# A helical minibinder against methylglyoxal synthase

This site on bacterial methylglyoxal synthase poses a problem of mixed chemistry. Leucines and aromatic rings lie among glutamines and charged residues, across several helices and a glycine-containing loop. A binder has to cover the greasy parts while accommodating polar groups that would otherwise face water. All structures and binding effects here are computed and await experimental confirmation.

Target sequence: MTDQDVSARGVKNVALIAHDNCKQKLCNWVVRHREKFVHCRLSATGTTGKLIAEQSGLQVHRFHSGPLGGDQQIGALISEGQIDLLIFFWDPLEPMSHDPDIKALLRLATLWNVPTACNESTANFLVSSPSFSTYQPERPSFEGYLGRSVP

Starting binder: SREEERVLRAQTELYRSFGRESFEIQERVGNDPEESEREQAELNARFKRRRRALEREYERAQQ

Folding the sequences together gives this model.
Amino acid sequence: MTDQDVSARGVKNVALIAHDNCKQKLCNWVVRHREKFVHCRLSATGTTGKLIAEQSGLQVHRFHSGPLGGDQQIGALISEGQIDLLIFFWDPLEPMSHDPDIKALLRLATLWNVPTACNESTANFLVSSPSFSTYQPERPSFEGYLGRSVP
Amino acid sequence: SREEERVLRAQTELYRSFGRESFEIQERVGNDPEESEREQAELNARFKRRRRALEREYERAQQ
């Protein structure tokens, strides 16, 4: 699976990110809901993706680790309309919770209308929804944000 | 506002540029793990500097 493969049409593209000590929590959650993800295209940052692939047996496309820009790679895909769901566990009580990468990525997901869960409770609502397998976010048009004001 | 829209557009382009540059590094030196890691880390550092500059512009546009 390459970066281009995560953009394949007709398959729900799910990005999985965990910062600090939330990686095992996210991995446990994915394992618990494995059946919801067997038909999804999963992407994760390198360390988180390795952990999830090893413990769940699911195929996971692994971006770089956080220090090498894994979050930014996922942000690039969000900005290109290629992520349908973002699960992003981080701990607001950790000193790194003020990391600008967290704020910037969440703003980007909001701008591009990507369903986003930052805690297990919200993630549970998303995967239990009757619409989970079929929902596609309505993207803002390029004219609304990117194509309208070019002189 | 027009300035907020400009900055959000610039932020979007910054992420898209990161994606292209990261892919180009992987294509060129991906089979040399030490060089690939070095170039990806340098790219990420440049990205963070540019993002900080755009965040300051966004804050000014909100005033």
């Amino acid at each position: 699976m390459t970066d281009q493969d995560v953009s394949a049409r007709g398959v729900k593209n799910v990005a999985l990110i965990a910062h600090d000590n939330c990686k095992q929590k996210l991995c446990n959650w994915v394992v618990r809901h494995r059946e919801k993800f067997v038909h999804c295209r999963l992407s994760a940052t390198g360390t988180t993706g390795k952990l999830i692939a090893e413990q769940s047996g699911l195929q996971v496309h692994r971006f770089h680790s956080g220090p090498l820009g894994g979050d930014q790679q996922i942000g690039a895909l969000i900005s290109e309309g290629q992520i349908d769901l973002l699960i992003f566990f981080w701990d607001p009580l950790e000193p790194m919770s003020h990391d600008p990468d967290i704020k910037a990525l969440l703003r980007l997901a909001t701008l591009w209308n990507v369903p986003t869960a930052c805690n297990e409770s919200t993630a549970n609502f998303l995967v239990s929804s009757p619409s989970f397998s079929t929902y596609q976010p309505e993207r803002p048009s390029f004219e609304g944000y990117l194509g309208r004001s070019v002189p | 506002s027009r300035e907020e829209e400009r900055v959000l557009r610039a932020q979007t382009e910054l992420y898209r540029s990161f994606g292209r540059e990261s892919f180009e590094i992987q294509e060129r030196v991906g089979n040399d793990p030490e060089e690939s890691e070095r170039e990806q880390a340098e790219l990420n550092a440049r990205f963070k500097r540019r993002r900080r500059a755009l965040e300051r512009e966004y804050e000014r546009a909100q005033q």

The binder has 63 residues and meets the site with two helices. Every residue numbered 64 or higher below is the target's, and every lower number is the binder's. Each candidate is made from the running best, initially the starting binder.

## The glutamine-bearing helix of the target

The first candidate combines F18Y and Q40R, and for binding to the target the pair is predicted to be harmful. F18, on binder helix 1, rests against G69, Q72 and Q73, whereas tyrosine no longer reaches G69. On helix 2, R40 keeps the hydrogen bond that Q40 makes to H64 but leaves L68, as do the side chains of E37 and N44. Poorer coverage of the target loop may explain the loss, though neither edit is isolated.

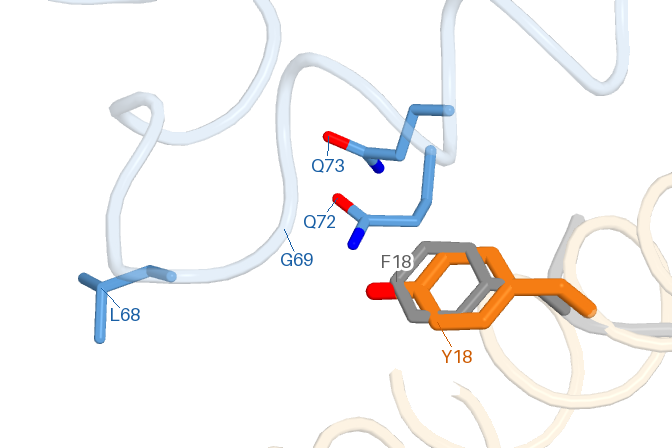
F18Y near target L68, G69, Q72 and Q73, with the old side chain gray, the new one orange and target residues blue. In every panel, a dashed line is a polar contact in that particular model; a bond that most other predictions lack is treated as absent in the text.

Relative to the running best, Y15I probably binds worse in the model. Y15 lies against Q72, G75 and L108. Isoleucine keeps these neighbors and adds A76, while R16 trades its salt bridge with E80 for a hydrogen bond to S79. A branched side chain perhaps fits this surface less well than a flat ring.

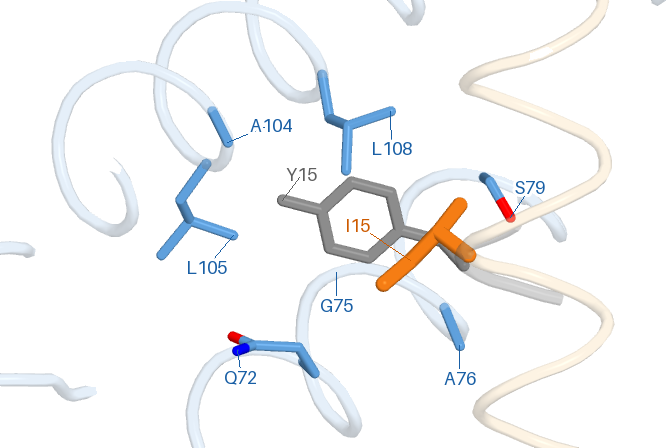
Y15I among target Q72, G75, A76 and L108.

In the R16W variant, predicted recognition of the target is much poorer than in the running best. R16 hydrogen-bonds to the S79 backbone, lies along S79 and E80, and pairs with the E80 charge. Tryptophan keeps the backbone bond but abandons E80 for V150 and P151, and Y15 slips off Q72. The bulky ring seems ill suited to this polar edge.

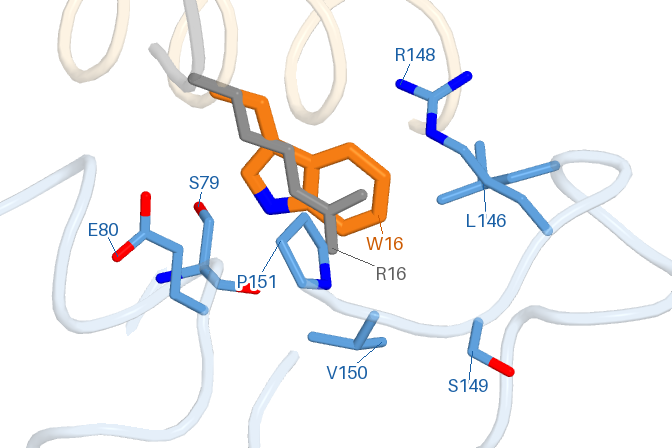
R16W near target S79, E80, V150 and P151.

F18A with E55R may render the binder far less potent than the running best, as computed. The variant has no reliable bound structure. Alanine removes the ring that covers G69, Q72 and Q73, and arginine puts a like charge where E55 pairs with R107. Either could be responsible, and the starting binder remains the running best.

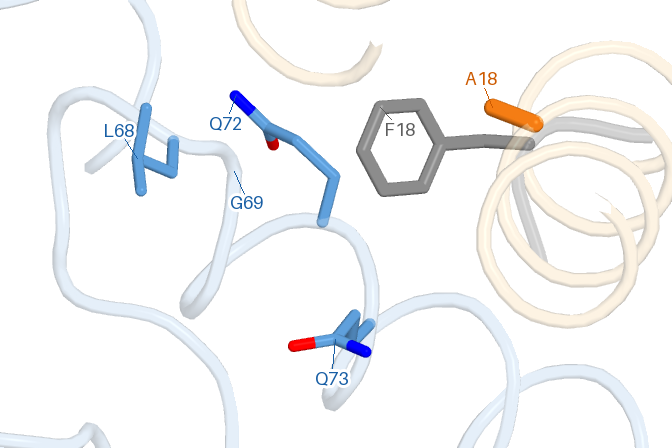
F18A, with the variant laid onto the earlier design's pose, near target G69, Q72 and Q73.

## The target loop and the flanking contacts

For binding to the target, N44V is predicted to be beneficial. N44, on helix 2, hydrogen-bonds to Q72 and the P67 backbone while touching L68 and G69. Valine simply leans on L68, and Q40 shifts its hydrogen bond from H64 to the L68 backbone. A small nonpolar group plausibly suits the leucine and costs less to take out of water. The gain comes despite loss of the salt bridge between R16 and E80. N44V is carried forward.

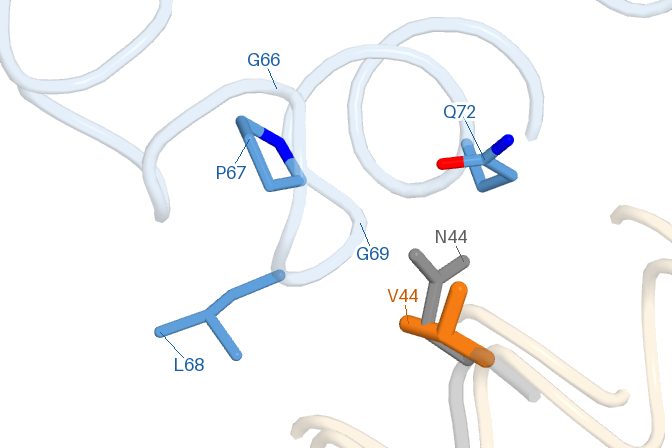
N44V beside target P67, L68, G69 and Q72.

Relative to the running best, R9A with R16Q is expected to bind worse. Alanine loses the contact R9 makes with L146. Glutamine retains the S79 backbone bond and touches E80, but no longer lies against S79. Both edits shorten an arginine, so reduced surface coverage is a reasonable, unproven explanation.

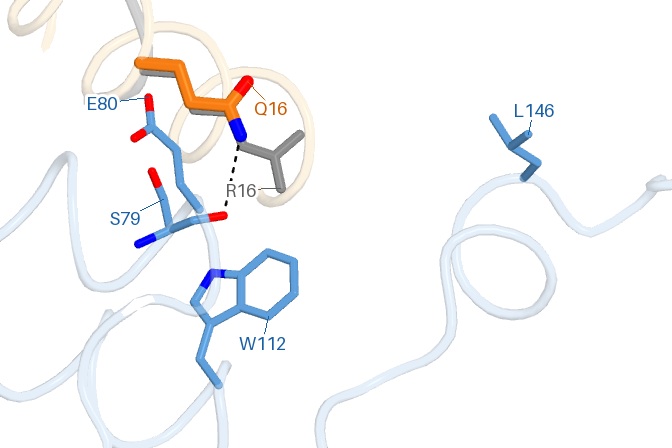
R16Q near target S79 and E80.

In the Y15I and E55L variant, modelled recognition is far poorer than in the running best. No dependable binding arrangement emerges. In the running best, Y15 also hydrogen-bonds to the L105 backbone, which an isoleucine side chain cannot do, while E55 only grazes K103. The earlier Y15I result makes that edit a suspect, but E55L may add to the damage.

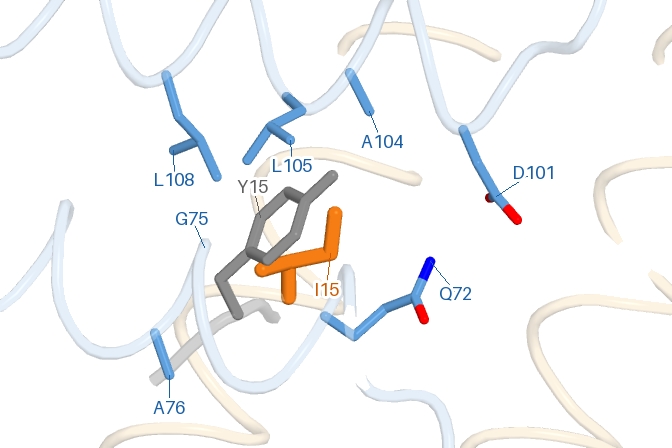
Y15I near target Q72, G75, L105 and L108.

E37Q with V44R may leave the binder much less potent than the running best, by prediction. Residue 37 touches L68 either way. R44 spreads over P67, L68 and G69, hydrogen-bonds to Q72 and the G66 backbone, and forms a salt bridge with D101, but Q40 loses its hold on L68. Crowding the loop with a large charged group may cost more than the new bonds repay. N44V alone remains the running best.

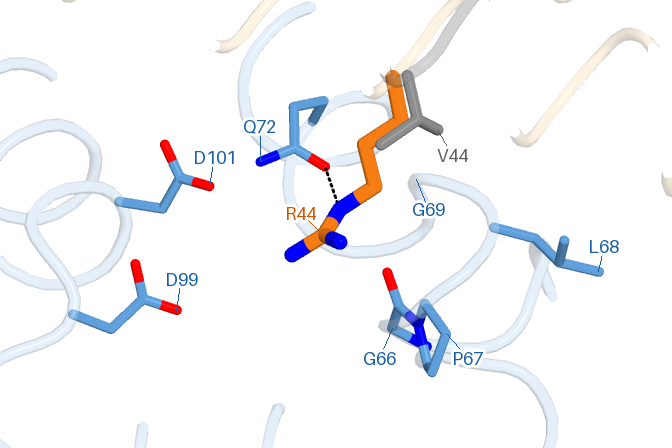
V44R near target G66, P67, L68, Q72 and D101.

## The aromatic patch and neighboring charges

For binding to the target, T12F with K48S is predicted to be very harmful. T12, on helix 1, touches W112, and phenylalanine extends to L108, L111, F142 and L146 as well. Meanwhile, serine gives up the salt bridge from K48 to D101, and R51 leaves A104. The extra greasy contact does not rescue the pair, and the fault could lie with either the ring or the lost charge.

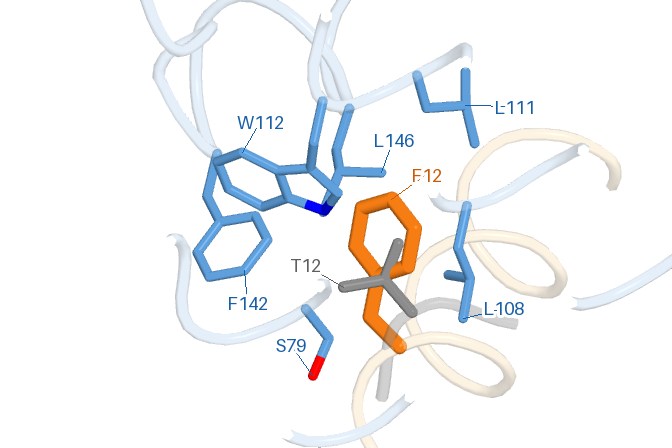
T12F among target L108, L111, W112, F142 and L146.

Relative to the running best, T12N with S36T probably binds better, according to the computation. Asparagine stays against W112, adds a hydrogen bond to it and reaches S79, while Y15 settles onto L105. T36 brushes H64, where serine has no lasting contact. A small amide is a natural partner for the indole NH of tryptophan, but the edits are not tested apart. Both are carried forward.

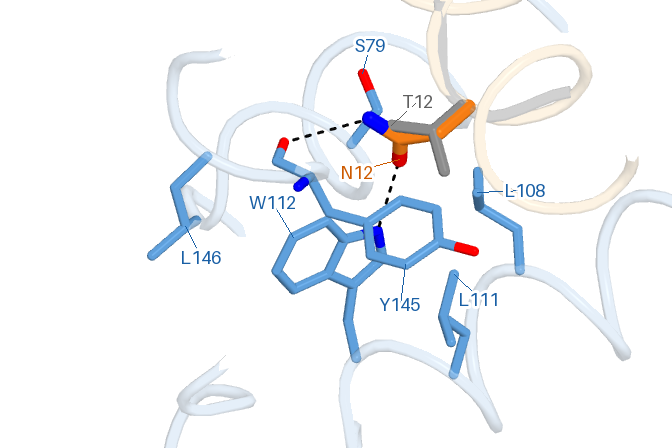
T12N beside target S79 and W112.

In the variant with E5V, Q11M, K48R and R51M, predicted recognition is improved over the running best. E5 only skims Y145, whereas valine nestles against F142, Y145 and L146, a sensible match for a nonpolar patch. Residue 11 stays marginal beside R107. R48 preserves the salt bridge to D101, while M51 drops the one R51 makes there, leaves P100 and stays on A104. Y15 also gains A104. The credit cannot be divided, and all four edits join the running best.

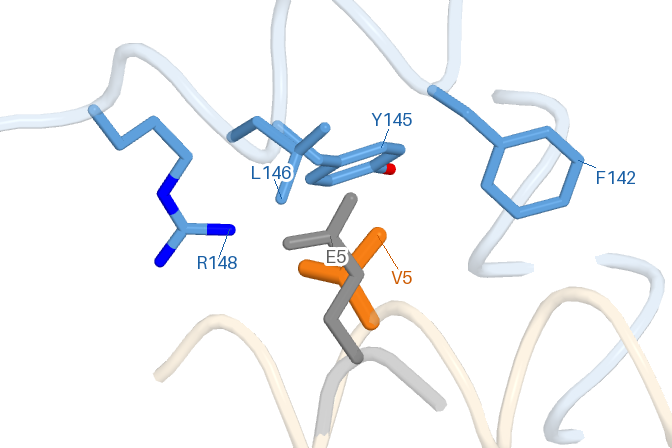
E5V against target F142, Y145 and L146.

Together, V5W, R16E, T36L and F47G may render the binder far less potent than the running best in the model. W5 reaches the same partners as valine, and L36 remains peripheral. E16 loses the S79 backbone bond and brings a negative charge near E80, while glycine removes the F47 ring from Q72 and is a poor helix former. Y15 also loses packing against A104 and L105. New bonds from R48 to G66 and from E59 to K103 do not compensate.

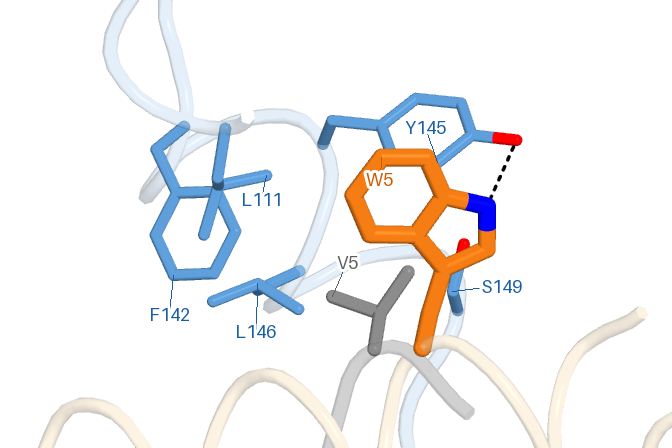
V5W near target F142, Y145 and L146.

For binding to the target, the combination of N12W, R16T, F18L and V44N is predicted to be severely harmful. It yields no trustworthy complex. The edits replace the amide bonded to W112, shorten the side chain spanning S79 and E80, remove the ring over G69, and undo the valine at L68. Any of these could contribute, and none is kept.

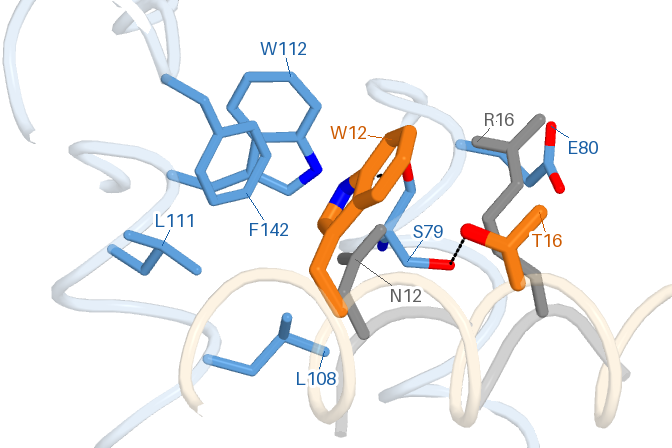
N12W and R16T near target S79, E80 and W112.

## The surface around target Q72

Relative to the running best, R9Q with F47W probably binds about the same, as modelled. Glutamine touches F142 just as R9 now does, suggesting that the charge there is dispensable. Tryptophan keeps the F47 contact with Q72 and adds A104, with no evident net gain. The running best is unchanged.

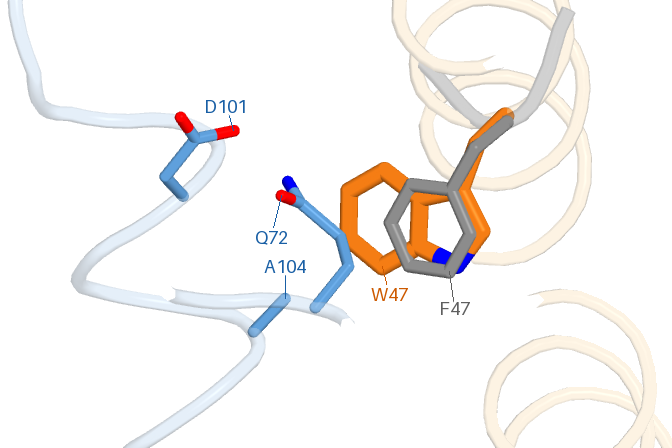
F47W near target Q72 and A104.

In the R9Q and Q40M variant, predicted recognition is roughly equal to that of the running best. Q9 again lies on F142. Methionine stays on H64 but loses the packing and backbone hydrogen bond that Q40 has at L68. R16 also packs less against S79, and S22 loses its bond to Q73. The contacts do not explain why these losses cost so little. Neither edit is adopted.

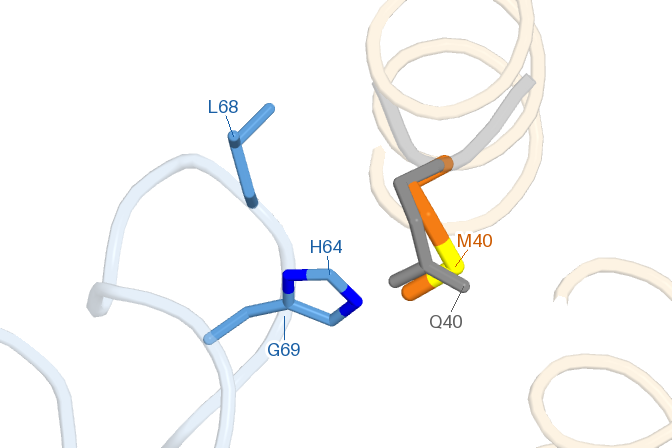
Q40M near target H64, L68 and G69.

Y15R may render the binder far less potent than the running best, the prediction indicates. The model finds no convincing way to seat it. Y15 here fits among Q72, G75, A104, L105 and L108 and hydrogen-bonds to the L105 backbone. Arginine would put a flexible, charged chain into this largely nonpolar space. Together with Y15I, this suggests that the site needs the shape and chemistry of tyrosine.

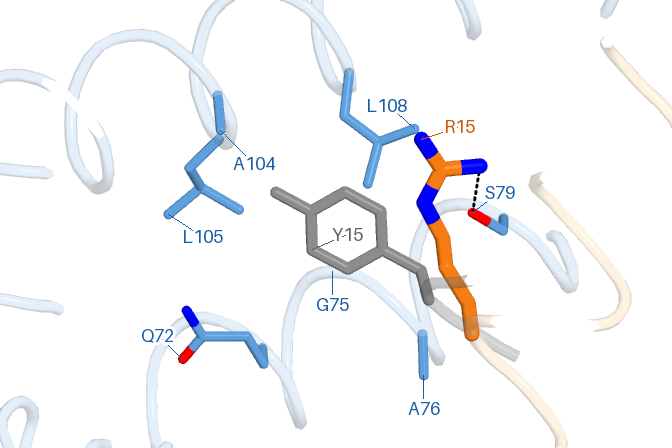
Y15R among target Q72, G75, A104, L105 and L108.

## The whole interface

The overall best carries E5V, Q11M, T12N, S36T, N44V, K48R and R51M. It is predicted to bind far better than the starting binder, with a confidently modelled interface.

Final binder: SREEVRVLRAMNELYRSFGRESFEIQERVGNDPEETEREQAELVARFRRRMRALEREYERAQQ

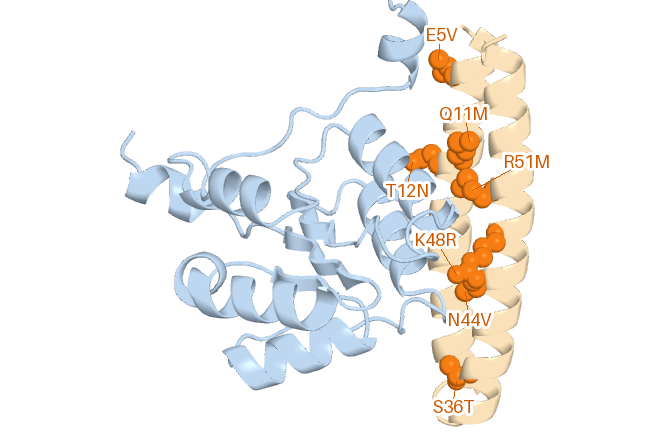
The final complex, with the target pale blue, the binder pale orange and side chains that differ from the start as orange spheres.

## What this target wants

The predictions favor tyrosine at binder position 15, between Q72 and L108, arginine at 16, along S79 and E80, and a small nonpolar valine at 44, against L68. These preferences rest on single edits.

With less certainty, because the edits come in groups, they favor phenylalanine at 18 over G69, asparagine at 12 beside W112, valine at 5 on the F142, Y145 and L146 patch, and a positive charge at 48 facing D101. An aromatic ring at 47 and glutamate at 55, near R107, also seem worth keeping. Positions 9 and 40 appear to tolerate some change.

The predictions disfavor isoleucine or arginine at 15 and tryptophan at 16. Large rings at 12, arginine at 44 and shorter side chains at 16 occur only in poorer candidates. Added contacts alone are a weak guide here, since a compact side chain that matches its neighbors can be predicted to bind better than one that touches more of the target.